# Interface chemistry of a nanobody designed against sarcosine oxidase subunit gamma

This site on sarcosine oxidase subunit gamma poses a mixed chemical problem. Its helices, loops and short stretches of strand place acidic side chains and exposed backbone beside hydrophobic groups, so a binder has to cover nonpolar surface while replacing the hydrogen bonds that polar atoms make with water. All structures and binding outcomes described here are computed, and none has been measured.

Target sequence: MTYDVAIVRQPLNALFDLKGSPAAIQNWAADVLPTLPERPNSRTGQASVELYHVGRNHWIARAPLEQEAELEKHLSPTNCPAEISIVRVSDTLTFFRVVGPQADEVMSIACPLDIHETEFGEETVTYTELFGLKALIMRCEDGFEFAVEQSFGDMAEDYLSRAVA

Starting nanobody: EVQLLESGGGEVQPGGSLRLSCAASGSTDALLGASWYRQAPGKQREWVSTIKLFGETEYAESVKGRFTISRDNAKNTLYLQMSSLRAEDTAVYYCARRRRGGPPDDLGGYYWGQGTLVTVKP

Computed backbone of the complex, before any changes:
């Protein structure tokens, strides 16, 4: 069965891994990053920067790659307080969009997560499995976006291409 | 050491306009989290406006729609464009910047300029 979707591998983004108490991260990064999303598996955004709550005391910041240097300068990973950890991880993930009228069907084949809009809305972001690969998954306006480790990018692309063909 | 120097204050008629400037020096991130505050005679210092790294702006309700904060990173300068000025806007206006790592609401830890007086004649 052929599905009516497009699978588009995205160019690299700026990514920063943030760990620590919410208060400590907010005090350090309040003028650089969006407000930390309070609910687990939720996200916030400000201008072009998005912030994903991906685990206990654990967030990922994402921005266009051209903003990486400015973000790194102001997040100052090497000089941040000892109680928080900020690590640039931009080249460790590769992102894909799965967009089109059958995006929900295709993602349901690949992913055990319940992706129905009542359980997985526009503010939801989470780690799960995509064809057995660890993937960060979120909803976007025209379907879904997900990320896998860069080393698995070709494999994920191949698996999805086969599923939609 | 962060240094902040305000300018542009003066006397203006009600309904008039002024542009305040704040020149920053002493640190590569001197304008990160930069804000305007004001203090009218006999009153506590109050927040007016803030601009964040990538340009998001916030305003006190009393000035929304009349004041515009902006920043020129190349000149390391913060601006406050004030229009439709009213008598109650009369105050000393301060440029301020939060100390890195401190709580946003701990004003005692901020860097402050000397202030510039704005007088709106009744």
């Amino acid at each position: 069965m052929t599905y009516d979707v497009a699978i588009v591998r995205q160019p690299l983004n700026a990514l920063f891994d943030l760990k620590g108490s919410p208060a400590a991260i907010q005090n350090w990064a309040a003028d650089v990053l969006p407000t930390l999303p309070e609910r687990p598996n939720s996200r916030t955004g400000q201008a072009s920067v998005e912030l994903y709550h991906v685990g206990r005391n654990h967030w990922i910041a994402r921005a266009p790659l051209e903003q990486e240097a400015e973000l790194e300068k102001h997040l100052s990973p090497t000089n941040c307080p000892a109680e928080i950890s900020i690590v640039r991880v931009s080249d460790t993930l590769t992102f894909f969009r799965v967009v089109g009228p059958q995006a929900d069907e295709v993602m349901s084949i690949a992913c055990p997560l319940d992706i129905h809009e009542t359980e997985f809305g526009e503010e939801t972001v989470t780690y799960t499995e995509l064809f057995g690969l660890k993937a960060l998954i979120m909803r976007c306006e025209d379907g879904f976006e997900f990320a896998v480790e860069q080393s698995f990018g070709d494999m994920a692309e191949d698996y999805l291409s086969r599923a939609v063909a | 050491e962060v240094q902040l120097l305000e300018s542009g204050g003066g006397e203006v008629q009600p309904g008039g306009s002024l542009r305040l400037s704040c020149a920053a020096s002493g640190s590569t991130d001197a304008l990160l989290g930069a804000s305007w505050y004001r203090q009218a005679p006999g009153k506590q210092r109050e927040w007016v406006s803030t601009i964040k790294l990538f340009g998001e702006t916030e305003y006190a309700e009393s000035v929304k729609g009349r004041f515009t904060i902006s920043r020129d990173n190349a000149k390391n300068t913060l601006y406050l464009q004030m229009s439709s000025l009213r008598a109650e806007d009369t105050a000393v206006y301060y440029c301020a910047r939060r100390r890195r790592g401190g709580p946003p609401d701990d004003l005692g830890g901020y860097y402050w300029g000397q202030g510039t007086l704005v007088t709106v004649k009744p």

Residues are numbered sequentially along each chain, without an antibody numbering scheme. Each design is made from and compared with the current lead, initially the starting nanobody. All mutations are in the binder.

## 1. Positions 54 and 56

With arginine in place of Phe54 and threonine in place of Glu56, the design ranks far lower. In the lead's CDR2, Phe54 rests against target Val49, Gln67, Glu70 and Leu71, while Glu56 hydrogen-bonds to target Gln46. The variant cannot be placed reliably. A charge on that partly hydrophobic patch is a plausible cause, but the two mutations are not separated.

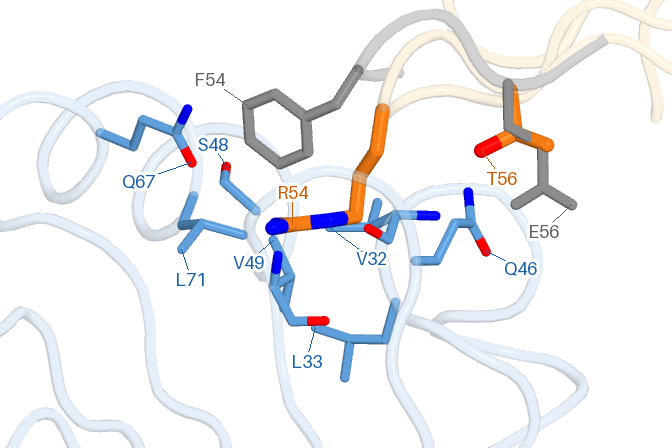
Arginine in place of Phe54 and threonine in place of Glu56 are laid onto the earlier pose, with old side chains gray, new ones orange, and target residues including Gln46, Val49 and Leu71 blue. Dashes in these pictures mark polar contacts in a single prediction; the text follows the consensus of the predictions, so the two can differ.

## 2. Positions 52 and 100

Histidine in place of Lys52, together with methionine in place of Arg100, ranks far lower. Both original side chains hydrogen-bond to the target backbone, Lys52 at Ala30 and Arg100 at Trp28 and His74. Histidine is shorter than lysine and methionine has no side-chain donor, which may explain why no dependable binding geometry emerges.

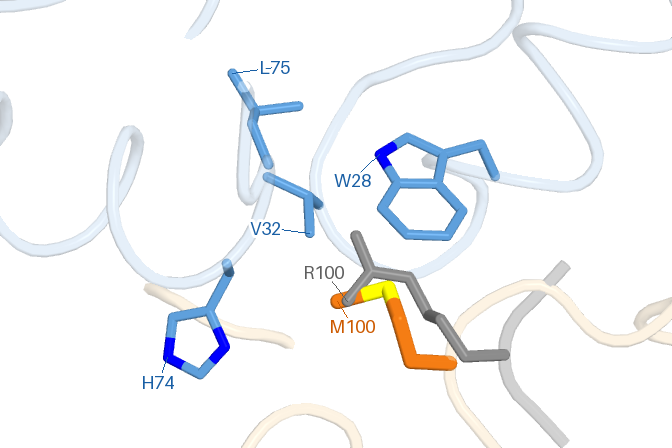
Methionine in place of Arg100 is shown with target Trp28, Val32, His74 and Leu75.

## 3. Position 100

On its own, methionine in place of Arg100 ranks lower. The pose is again uncertain, suggesting that a nonpolar chain cannot stand in for this CDR3 arginine, which both lies against target Trp28 and bonds to the backbone. The larger drop in design 2 implies an added cost from His52.

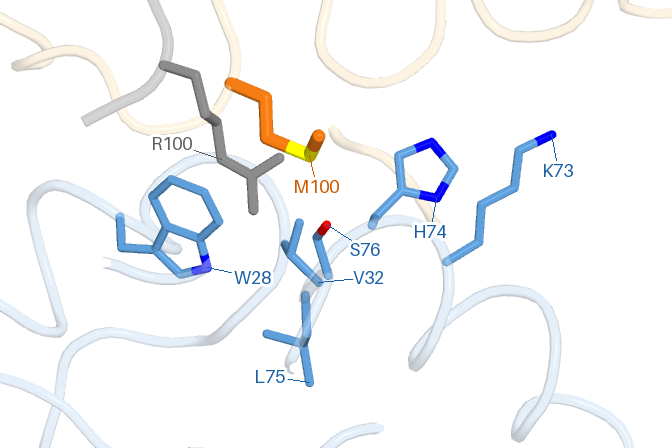
Methionine in place of Arg100 appears beside target Trp28, Lys73, His74 and Ser76.

## 4. Position 32

Valine in place of Leu32 ranks about level with the current lead and is not kept. This CDR1 leucine touches target Asp31 and Val32, whereas the valine touches target Asp31 and His74. Either aliphatic side chain seems adequate.

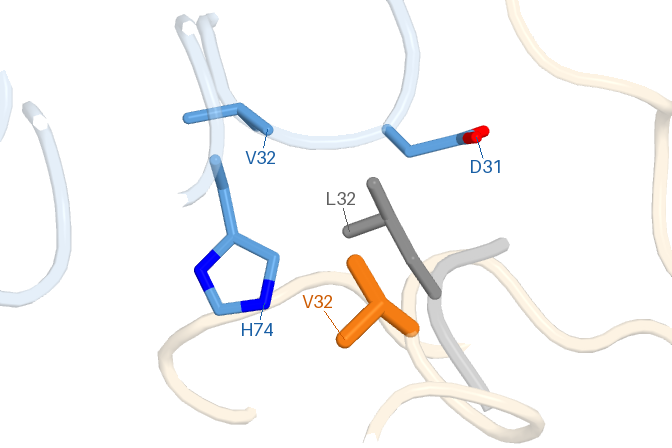
Valine in place of Leu32 is shown with target Asp31, Val32 and His74.

## 5. Position 104

Valine in place of Pro104 ranks higher, and this design becomes the current lead. Both residues only graze target Asn27 and Ala30, so the contacts do not explain the gain. Removing proline frees a backbone NH and may let CDR3 settle more comfortably.

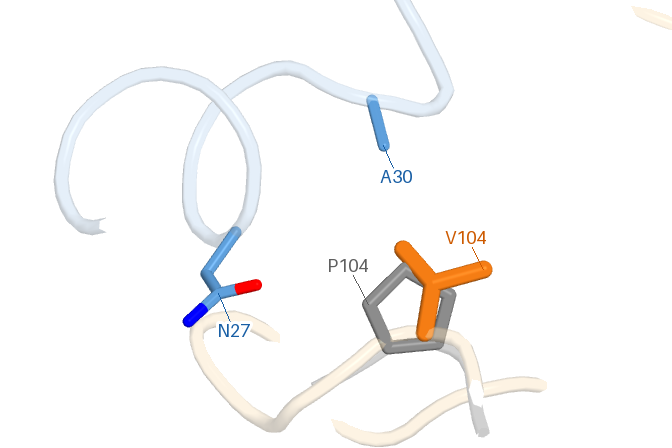
Valine in place of Pro104 is drawn near target Asn27 and Ala30.

## 6. Position 98

Histidine in place of Arg98 leaves the ranking essentially unchanged, and arginine stays. Arg98, in CDR3, forms a salt bridge with target Asp31 and hydrogen-bonds to the backbone of target Asn27; histidine simply rests against both. New hydrogen bonds may compensate, one from Lys52 to the backbone of target Leu33 and one between the Val104 backbone and target Asn27.

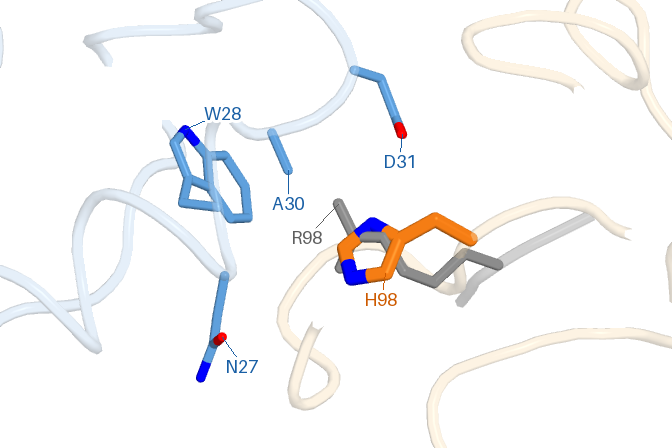
Histidine in place of Arg98 appears with target Asn27, Trp28, Ala30 and Asp31.

## 7. Positions 32 and 101

Combining asparagine in place of Leu32 with tyrosine in place of Gly101 gives a lower rank. Position 32 trades packing against target Asp31 and His74 for a hydrogen bond to target Glu70. Position 101, in CDR3, gives up its main-chain pairing with target Asn27 and meets target Lys73, Pro77 and Asn79 instead.

The binder shifts, losing the Arg98 salt bridge and the packing of Arg100 against target Trp28. Binder Asp29 pairs with target Lys73 but also approaches the like-charged Glu70. The new contacts apparently fail to repay the old, though neither mutation can be blamed alone.

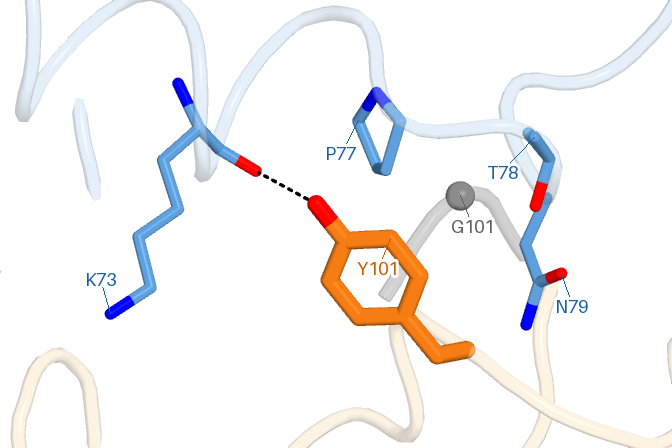
Tyrosine in place of Gly101 is shown with target Lys73, Pro77, Thr78 and Asn79, with the old binder laid onto the new pose.

## 8. Position 54

Tryptophan in place of Phe54 ranks about the same and is not adopted. The larger ring covers the same target residues, Val49, Gln67, Glu70 and Leu71, while neighbouring Leu53 loses touch with target Glu70. The patch appears to accept either aromatic without rewarding extra size.

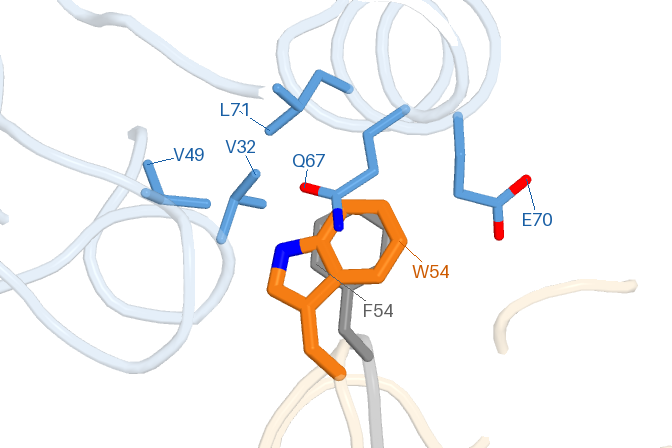
Tryptophan in place of Phe54 is drawn with target Val32, Val49, Gln67, Glu70 and Leu71.

## 9. Position 53

The design with proline in place of Leu53 ranks lower. Leucine reaches from CDR2 across target Val32, Glu70 and His74, while proline meets only target Asp31. Lost packing is the likely cost, and proline's constrained backbone may add to it.

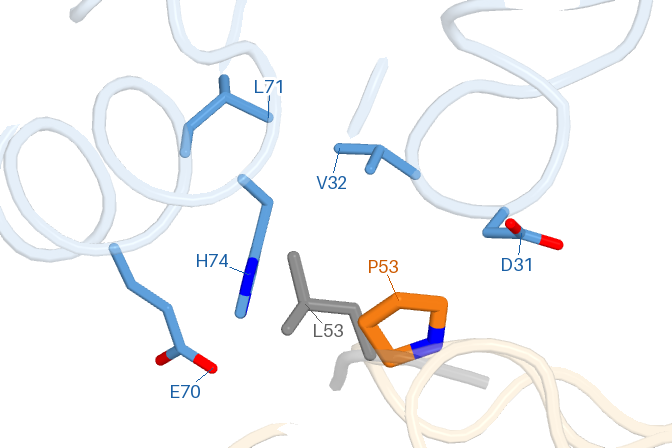
Proline in place of Leu53 appears with target Asp31, Val32, Glu70, Leu71 and His74.

## 10. Position 33

Glutamate in place of Gly33 ranks far lower. This CDR1 glycine just brushes target Asp31, and the variant has no well-defined placement. A longer, negative side chain probably brings both crowding and repulsion beside that aspartate.

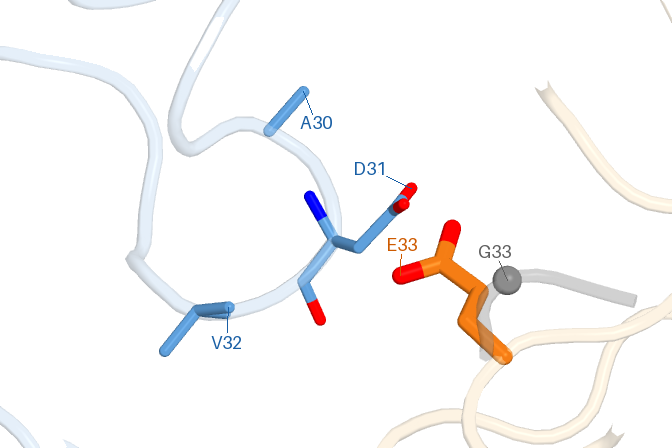
Glutamate in place of Gly33 is shown near target Ala30, Asp31 and Val32.

## 11. Position 56

Alanine in place of Glu56 ranks higher and joins Val104 in the current lead. Just before this mutation, Glu56 touches target Gln46 without the hydrogen bond it had at the start, and alanine keeps that contact. Elsewhere, Lys52 gains packing against target Asp31 and a bond to the backbone of target Leu33, and the Val104 backbone bonds to target Asn27. Removing a nearby carboxylate may leave Lys52 freer to engage the target.

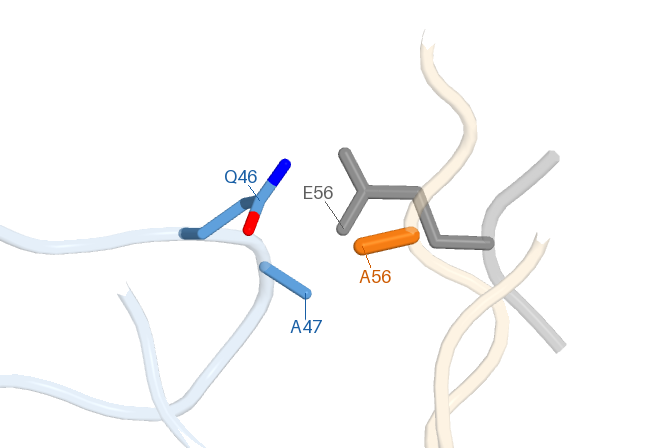
Alanine in place of Glu56 is drawn beside target Gln46 and Ala47.

## 12. Position 98

In this new background, histidine in place of Arg98 ranks lower. The salt bridge to target Asp31 and the bond to target Asn27 disappear, histidine scarcely reaches the aspartate, and Leu32 also loses contact with it. The bonds that may have compensated in design 6 are already present in the current lead, which could explain the different outcome.

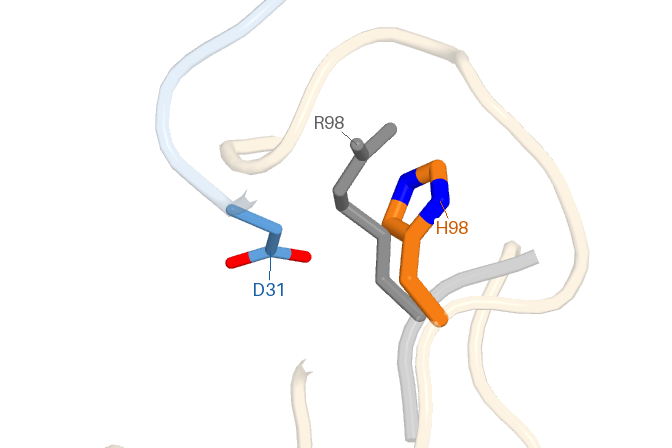
Histidine in place of Arg98 is shown with target Asp31, with the old binder laid onto the new pose.

## 13. Position 52

Arginine in place of Lys52 lowers the rank. It preserves the bonds to the target backbone at Ala30 and Leu33, but no longer lies against target Asp31 and touches target Gln46 without lysine's hydrogen bond. The compact ammonium group seems to fit these acceptors better than a broad, flat guanidinium.

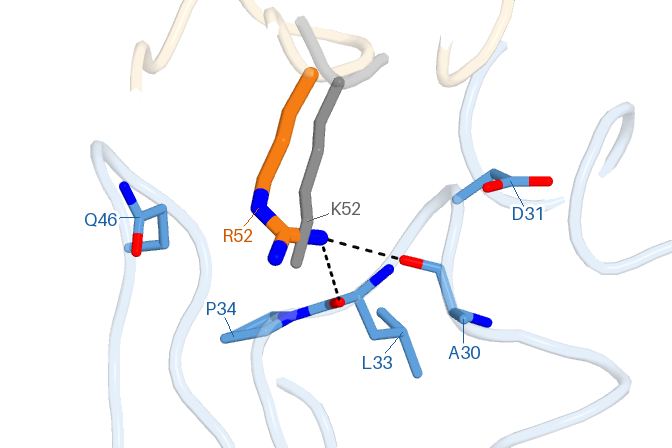
Arginine in place of Lys52 appears among target Ala30, Asp31, Leu33, Pro34 and Gln46.

## 14. Position 58

With arginine in place of Glu58, the design ranks lower. This CDR2 glutamate hydrogen-bonds to target Gln46, which arginine hardly contacts. The glutamine amide probably needs an acceptor here, a role that arginine's side chain cannot fill.

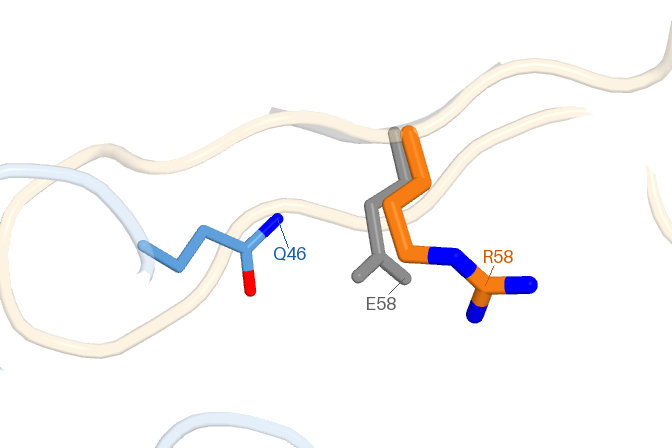
Arginine in place of Glu58 is drawn with target Gln46.

## 15. Position 52

Serine in place of Lys52 ranks far lower. The hydrogen bonds to target Ala30, Leu33 and Gln46 vanish, leaving a glancing contact with target Asp31. Leu32 also loses its packing against that aspartate, and the bonds from Glu58 to target Gln46 and from Val104 to target Asn27 go too. Serine is presumably too short for a position that appears to support the surrounding interface.

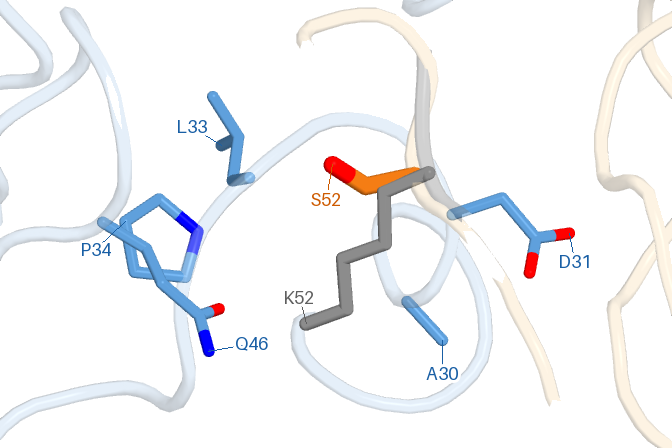
Serine in place of Lys52 is shown with target Ala30, Asp31, Leu33, Pro34 and Gln46.

## 16. Positions 55 and 102

Aspartate in place of Gly55, with leucine in place of Gly102, ranks far higher, and both are kept. Position 55, in CDR2, has no consistent target contact before or after, and position 102, in CDR3, only skims target Asn27. Arg100 regains a bond to the backbone of target Trp28 that was present at the start. Direct contacts explain little of so large a gain. Replacing glycines may steady the loops, but neither mutation is tested alone.

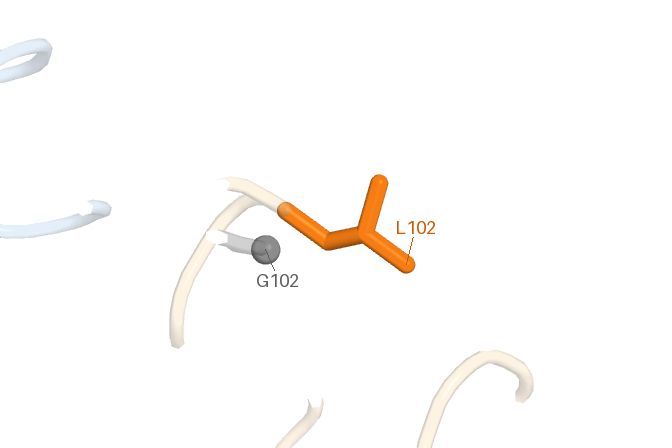
Leucine in place of Gly102 is shown with no target residue near enough to draw.

## The resulting design

Design 16 is the best overall and ranks far higher than the start. It carries Asp55, Ala56, Leu102 and Val104, and its interface is predicted with confidence.

Final sequence: EVQLLESGGGEVQPGGSLRLSCAASGSTDALLGASWYRQAPGKQREWVSTIKLFDATEYAESVKGRFTISRDNAKNTLYLQMSSLRAEDTAVYYCARRRRGLPVDDLGGYYWGQGTLVTVKP

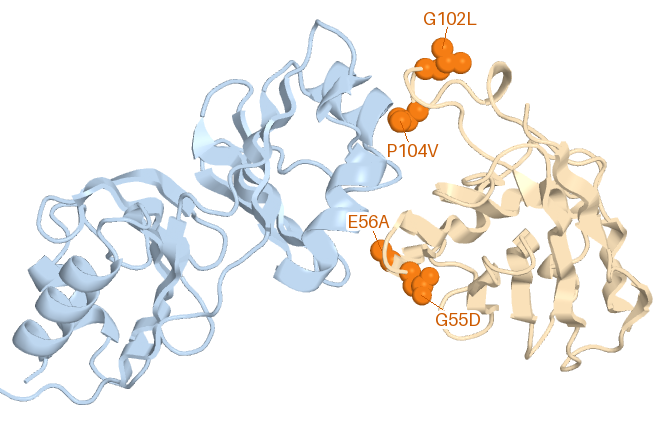
The final complex has the target in pale blue and the binder in pale orange, with side chains that differ from the start as orange spheres.

## What this target asks of a binder

The predictions favor long, positively charged hydrogen-bond donors facing the target's exposed backbone. Lysine is preferred at 52, where it links target Ala30, Leu33 and Gln46. Arg100 serves target Trp28 and His74, and Arg98 serves target Asn27 and Asp31, although histidine matches it in one background.

For packing, they favor leucine at 53, an aromatic ring at 54 against target Val49 and Leu71, and an aliphatic residue at 32. Near target Gln46, they prefer an acceptor at 58 and alanine over glutamate at 56. At the margins, Val104 and the pairing of Asp55 with Leu102 improve predicted binding despite little side-chain contact.

The predictions disfavor glutamate at 33, proline at 53, arginine at 58, methionine at 100, and either serine or arginine at 52. Arg54 with Thr56, and Asn32 with Tyr101, are also best avoided, though that evidence applies only to the pairs.